Designing a minibinder against a PqqD family protein from Demequina

The binder covers a surface of this PqqD family protein made up of several strands, the loops beside them and parts of neighboring helices. Much of it is hydrophobic, with some acidic and other polar side chains among the nonpolar ones.

Target sequence: MTNPATASALHRAQGLAHVDHDDYTVVLNLPRLQEQQSPYIFDGTSFAIWNLIDGTRTQEQIAAELADTYGAPRDQVAPDVDAFIAQLLDLGLVTHDPPSDGSVTPVK

Starting binder, 80 residues: SLEELKKEVKEIVEEWLDVLGEYKRKISERAKELGVEIGGDGMYPLSDFEEEAKKIDDPELKQLVKEFKELLEYAKKVFQ

Folding the sequences together gives this model.
């Protein structure tokens, strides 16, 4: 049985406030502000991972690209990427759900 | 419309985040001049960054961190 969460592309959550700089990003989870009142910062490797989360990559693809960037074996990189993405999912900063739009026509 | 109001609120919050990011940059740059790295490769709340930065005994940093903390705390009152 395939785990659809790891096979699906990752999306940044909708409604986040964010400011991107050359080498870091500041994010505030506006939809969950009562629970997450301090903005988060992504520095270094977490910034690189965050930049790869744009709705086009699965968790596995992110790990592969990051391993390539650092010249490191994927099995060395993947546990760190997996842990970080789990943290982002837990905080609601990322999701596997694509953004909703108005053009839905289900196909039978 | 509600969607336009949400966008305007988000833009205002992003201006506040931009100011916070500039303080983080200035604090990090001054700390680096003193041989101290703050933060790391992970994700962290800006309150943790402030807690690390305030440990550095430098008058310029102490002033920057004071202003950074005041800005962080002001927003908590506004967002309540």
């Amino acid at each position: 049985m395939t785990n659809p969460a790891t096979a699906s592309a990752l999306h940044r959550a909708q409604g986040l406030a964010h400011v991107d700089h050359d080498d870091y990003t500041v994010v505030l989870n506006l939809p969950r502000l009562q629970e997450q009142q301090s903005p988060y910062i992504f520095d270094g490797t977490s910034f690189a991972i965050w930049n790869l989360i744009d709705g086009t990559r699965t968790q596995e693809q992110i790990a592969a690209e990051l391993a390539d960037t650092y010249g490191a074996p994927r099995d060395q990189v993947a546990p760190d990427v997996d842990a970080f993405i789990a943290q982002l999912l837990d905080l609601g900063l990322v999701t596997h759900d694509p953004p909703s739009d108005g053009s839905v026509t289900p196909v039978k | 419309s509600l969607e336009e109001l949400k966008k305007e609120v988000k833009e205002i919050v992003e201006e506040w985040l931009d100011v916070l990011g500039e303080y983080k940059r200035k604090i990090s740059e001054r700390a680096k001049e003193l041989g101290v790295e703050i933060g790391g490769d992970g994700m962290y709340p800006l309150s943790d960054f402030e807690e690390e930065a305030k440990k550095i005994d430098d008058p310029e940093l102490k002033q920057l961190v004071k202003e950074f903390k005041e800005l962080l705390e002001y927003a908590k009152k506004v967002f309540q």

At the start, the binder's first helix lies across target Ala17, Val19, Val26 and Leu28. Binder Tyr44 and Leu46 pair their backbones with target Ile41 and Pro39, while binder Met43 sits among target Tyr40, Phe42, Phe84 and Leu91.

All structures and outcomes here are computed, and none has been checked by experiment. Each variant adds one or more swaps to the parent, meaning the best design so far, and is compared with it.

1. Before ordering E22M, should we expect it to hurt binding? No, it is predicted to be essentially neutral. On the binder's first helix, Glu22 only grazes target His21 and Tyr24, and methionine grazes Tyr24 alone. There seems little to gain or lose in this exchange, and the parent stays.

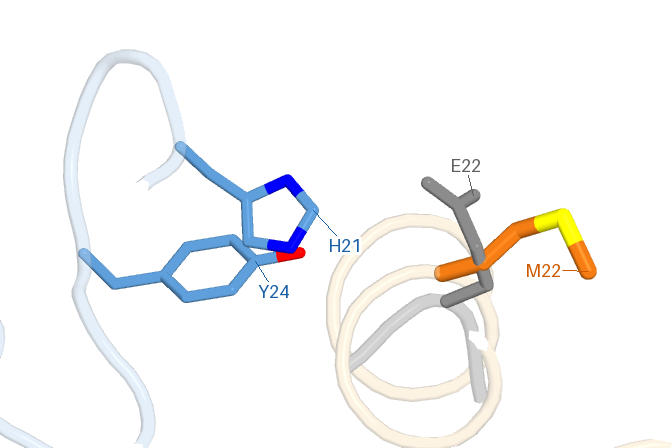
E22M beside target His21 and Tyr24, with the old side chain gray, the new one orange and target residues blue. Dashes in these pictures mark polar contacts in a single prediction; the text follows the consensus of the predictions, so the two can differ.

2. Does D41L hurt binding? No, predicted binding is essentially unchanged. The binder's loop residue Asp41 rests against target Thr45 and shares a backbone hydrogen bond with target Ser46, whereas leucine only brushes them. New contacts elsewhere, including a hydrogen bond from binder Asp18 to target His21, may compensate. The swap is not kept.

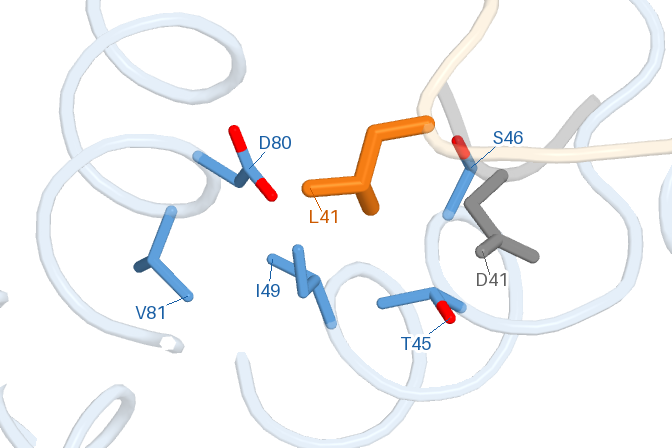
D41L near target Thr45, Ser46 and Asp80, with the old binder laid onto the new pose.

3. Does the K24W variant bind more tightly than the parent? Yes, it is predicted to. Binder Lys24, on the first helix, lies against target Ile41 and forms a salt bridge with target Asp43. Tryptophan gives up the charge but contacts both residues, suggesting that a broad ring serves better here. Binder Arg25 also gains a salt bridge to target Asp23. This variant becomes the parent.

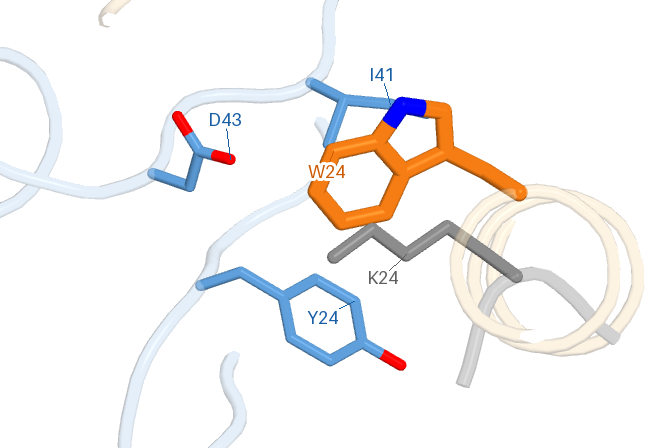
K24W with target Tyr24, Ile41 and Asp43.

4. Would you expect E14L, L20A and L46F to help the binder engage the target? No, they should greatly hinder engagement, by prediction. On the binder's first helix, Leu14 keeps contact with target Val19 but lacks glutamate's hydrogen bond to the target His18 backbone, and Ala20 no longer brushes target Pro39. On its second helix, Phe46 loses leucine's packing and backbone bonds at target Ser38 and Pro39. Any of these losses could matter, and the parent stays.

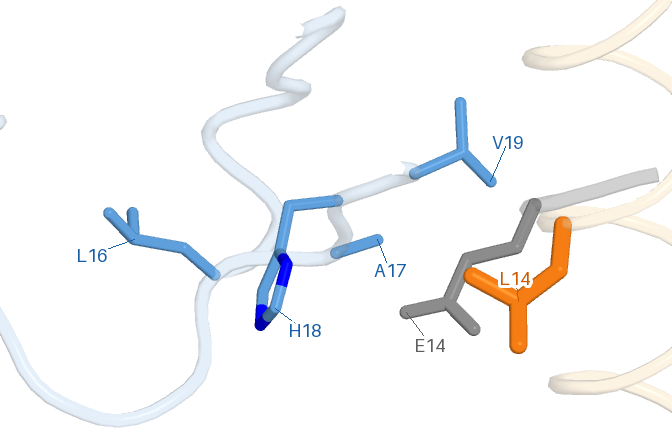
E14L with target Ala17, His18 and Val19.

5. If L34K goes into the design, does binding suffer? No, the computed effect is about neutral. Neither side chain at this first-helix position holds a contact with the target. Binder Leu72 and Lys76 lose their packing against target Gln37, apparently at little cost. The swap is left out.

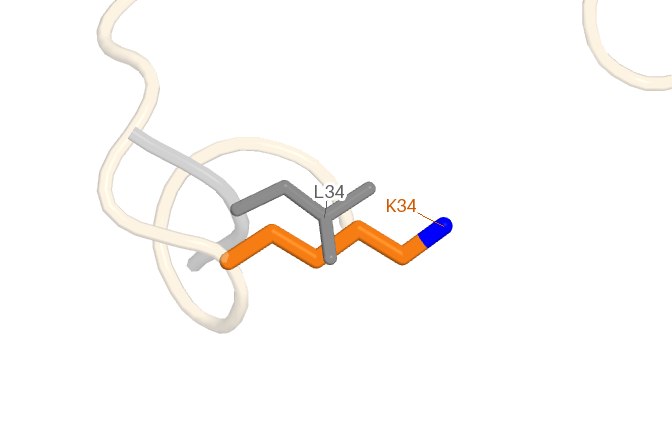
L34K, with no target residue close enough to draw.

6. Do E22I, R30I and E37P hurt binding? No, they are predicted to help. Binder Ile22 skims target Tyr24 as glutamate does, while binder positions 30, in the first helix, and 37, in the following loop, make no lasting contact before or after. Further along, the backbones of binder Gly40 and Asp41 gain hydrogen bonds to target Asp43. Proline may steady the loop, but no swap can be credited alone. All three carry forward.

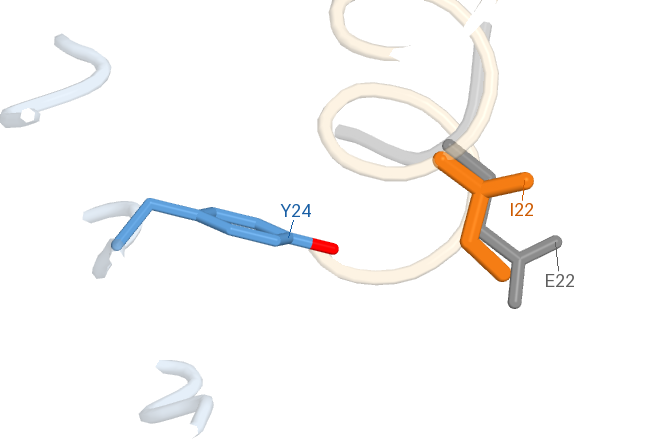
E22I beside target Tyr24.

7. Does the G39F variant bind more tightly than the parent? No, less tightly in the model. The binder's loop residue Gly39 lightly touches target Asp43. Phenylalanine finds no stable partner, and binder Asp41 loses its packing against target Thr45. This parent's loop may accommodate a bulky residue poorly, and the swap is dropped.

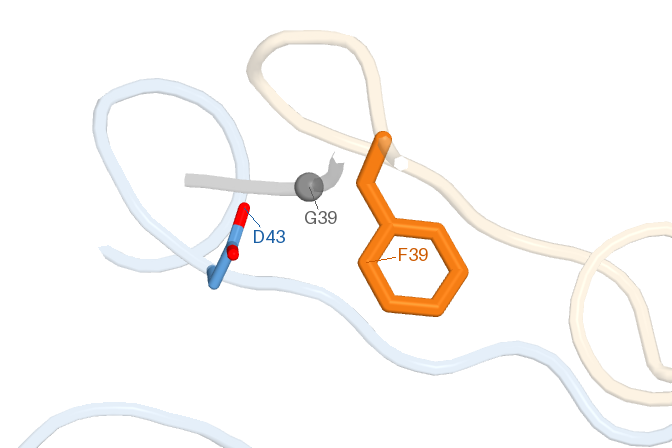
G39F near target Asp43.

8. Would you expect I30K, G39F and E67D together to help engagement? No, they are predicted to hinder it. Binder positions 30 and 67, on the first and third helices, stay off the interface, and Phe39 grazes target Asp43 as glycine does. Binder Gly40 and Gly42 lose their hydrogen bonds to target Asp43 and Ser46, again suggesting a disturbed loop. The parent stays.

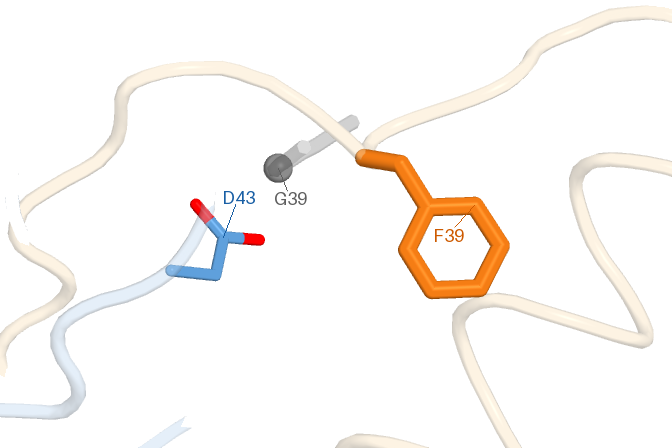
G39F beside target Asp43.

9. Before ordering E14Y, K76Y and Q80G, should we expect them to hurt? Yes, predicted binding suffers badly. Binder Tyr14 still meets target Ala17 and His18 but loses the hydrogen bond to the latter's backbone. On the third helix, binder Tyr76 likewise keeps its packing against target Leu33 and Gln34 but loses a bond to Gln34. Binder position 80 remains peripheral. The missing bonds may contribute, and none of the swaps is kept.

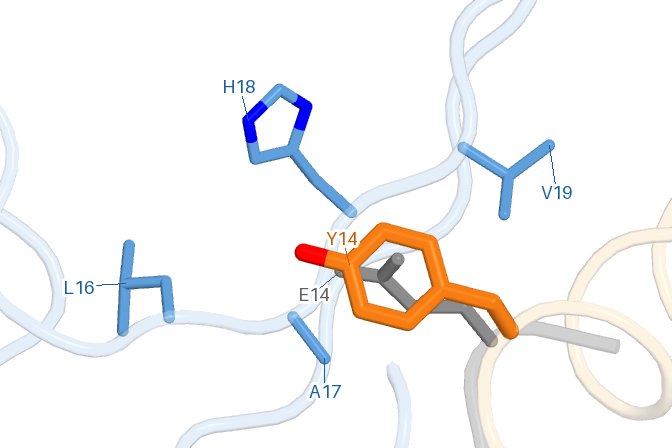
E14Y with target Ala17, His18 and Val19.

10. Do L20S, L46Y and K76N hurt binding? Yes, the predicted loss is large. Binder Ser20 gives up leucine's nonpolar contact with target Pro39, and binder Asn76 keeps target Leu33 but lets go of Gln34. Binder Tyr46 preserves leucine's contacts, so the contacts point toward the other two swaps without clearing this one. The parent stays.

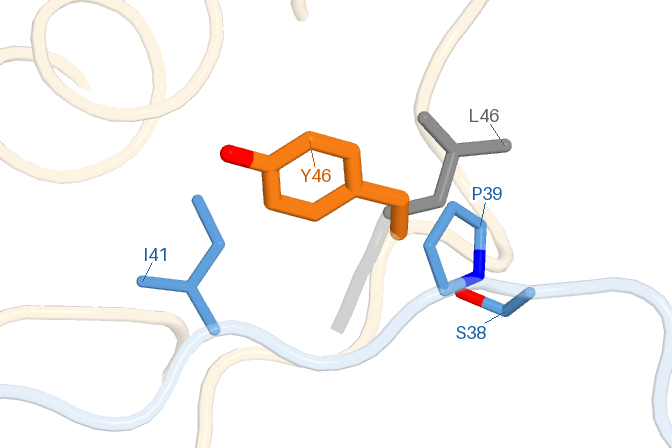
L46Y with target Ser38, Pro39 and Ile41.

11. Does the variant with G21E, R25H and A75I bind more tightly than the parent? No, it is predicted to bind far less tightly. In the parent, binder Gly21 lies close to target Tyr24 and Val26, binder Arg25 rests on that tyrosine, and binder Ala75 grazes target Leu30 and Leu33. Larger side chains at 21 or 75 might crowd the interface, but the variant cannot be placed reliably, so its contacts are unknown. It is set aside.

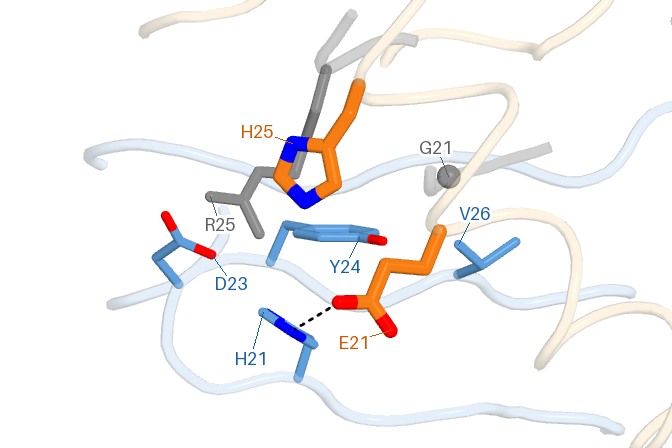
G21E and R25H with target His21, Asp23, Tyr24 and Val26.

12. Would you expect E14H, R25W and Q80T to help engagement? No, modelled engagement is much poorer. Binder His14 retains the bond to the target His18 backbone, binder Trp25 lies against target Asp23 and Tyr24, and binder Thr80 stays marginal. Keeping that bond is evidently not enough. Binder Lys10 loses its hold on target Leu16 and Ala17, which may contribute. The parent stays.

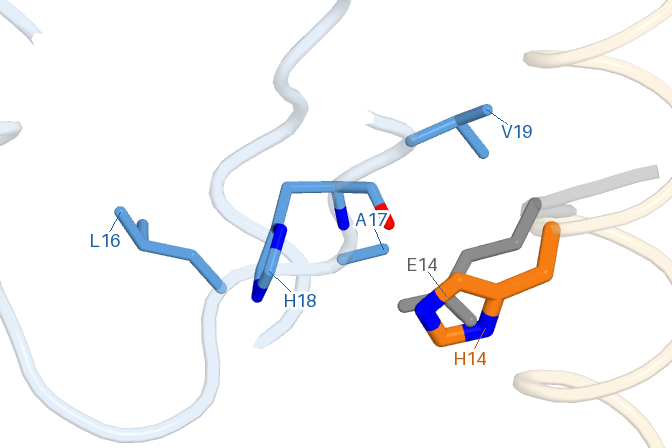
E14H with target Leu16, Ala17, His18 and Val19.

13. If I12L, W16Y and E50F go into the design, does binding suffer? No, predicted binding improves. These positions, on the binder's first and second helices, have no persistent target contact before or after. Elsewhere, binder Ile22 gains packing with target His21, and binder Trp24 with target Tyr24 and Asp43, while binder Gly40 and Asp41 lose their bonds to that aspartate. The benefit appears indirect and cannot be assigned to one swap. This variant becomes the parent.

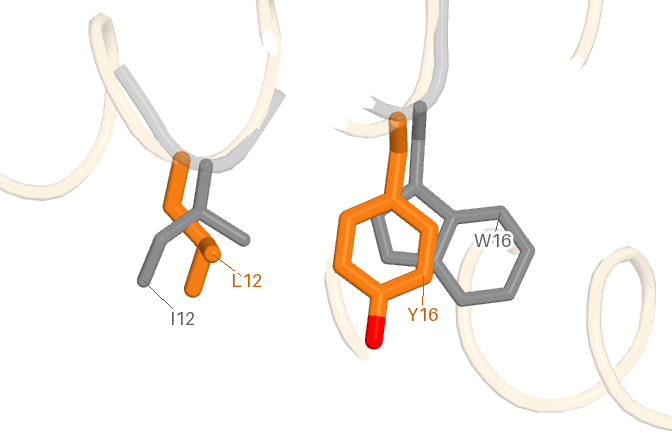
I12L and W16Y, with no target residue close enough to draw.

14. Do L34K, V36Q and G39F hurt binding? Yes, they weaken it in the model. These positions in the binder's first helix and following loop stay clear of the target. Binder Gly21 loses its backbone bond to target Tyr24, and binder Ile22 its contact with target His21, so the helix may shift. The swaps are dropped.

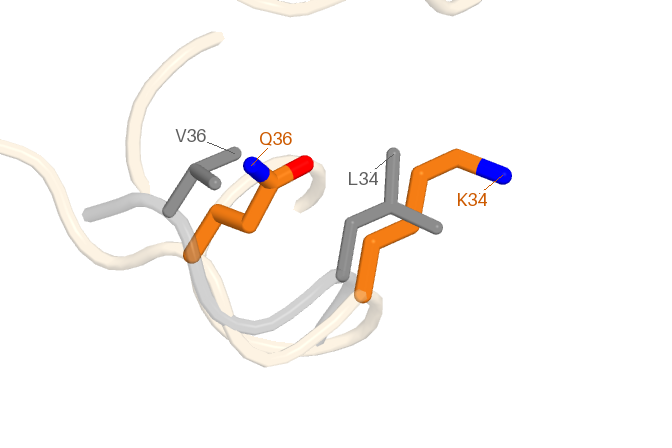
L34K and V36Q, with no target residue near enough to show.

15. Does the variant with G39F, K55N and E67D bind more tightly than the parent? No, about as tightly, by prediction. None of these loop and helix positions holds the target, before or after. Binder Gly42 gains a backbone bond with target Asp43, perhaps offsetting the contacts binder Met43 loses with target Leu88 and Leu91. The parent stays.

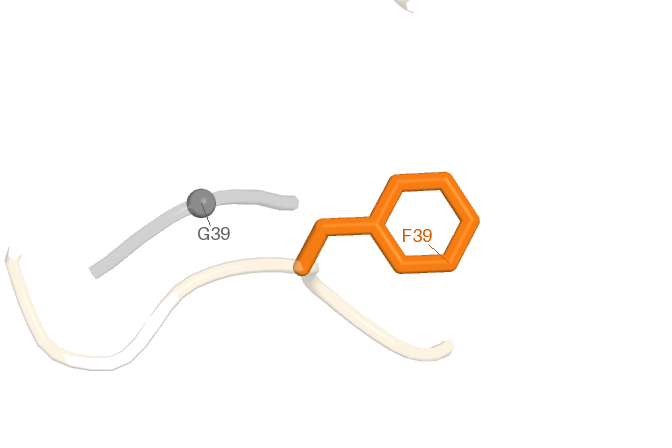
G39F, with no target residue close enough to draw.

16. Would you expect E14R, L17Y and G40P to help engagement? No, they are predicted to hinder it severely. In the parent, binder Glu14 bonds to the target His18 backbone, binder Leu17 fits against target Val26 and Pro39, and binder Gly40 brushes target Asp43. Reversed charge, added bulk or a stiffer loop could each be responsible, but the model gives no trustworthy arrangement to inspect. The variant is set aside.

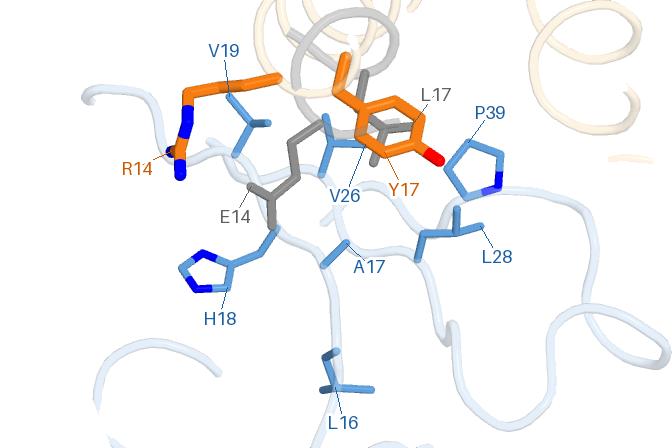
L17Y and E14R with target Ala17, His18, Val19, Val26, Leu28 and Pro39.

17. Before ordering G39F alone on the current parent, should we expect it to hurt? No, it is predicted to be essentially neutral. Neither glycine nor phenylalanine holds the target here, and binder Gly42 and Met43 show the same trade as in variant 15. The cost seen in variant 7 therefore seems to depend on the parent, and that in variant 14 may come from the other swaps or their combination. The swap is not kept.

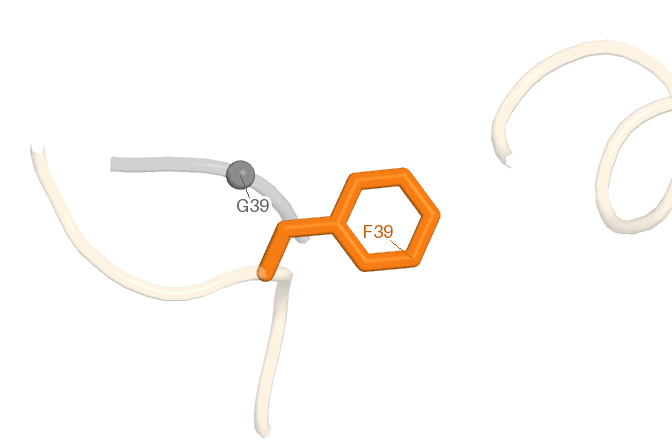
G39F, with no target residue near enough to show.

The best design is variant 13, which carries I12L, W16Y, E22I, K24W, R30I, E37P and E50F. It is predicted to bind far better than the starting binder, and its interface is modelled with confidence.

Final sequence: SLEELKKEVKELVEEYLDVLGIYWRKISEIAKELGVPIGGDGMYPLSDFFEEAKKIDDPELKQLVKEFKELLEYAKKVFQ

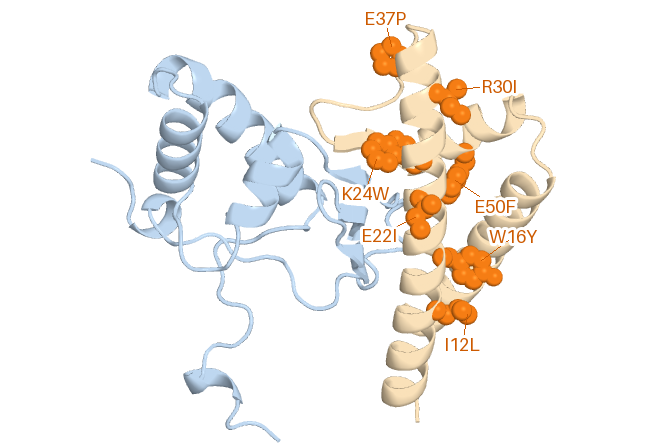
The whole final complex, with the target pale blue, the binder pale orange and side chains that differ from the start as orange spheres.

For this target, the predictions favor a first helix that combines nonpolar packing with a few polar anchors. Binder Leu17 covers target Val26 and Pro39, binder Glu14 bonds to the target His18 backbone, and binder Arg25 pairs with target Asp23. A broad aromatic side chain at binder position 24, against target Tyr24, Ile41 and Asp43, is the only improvement traced to a single swap.

The favored design also pairs the backbones of binder Tyr44 and Leu46 with target Ile41 and Pro39. Its flexible, nonpolar Met43 sits among target Tyr40, Phe42, Phe84, Leu88 and Leu91, although no variant tests an alternative there.

The predictions argue for keeping binder Glu14, Arg25 and Lys76, leucines at 17, 20 and 46, and small residues at 21, 40 and 75. Replacing them accompanies large losses, though always in groups of swaps, so individual blame is uncertain. Phenylalanine at binder position 39 is best avoided, since it brings no predicted gain and sometimes a cost.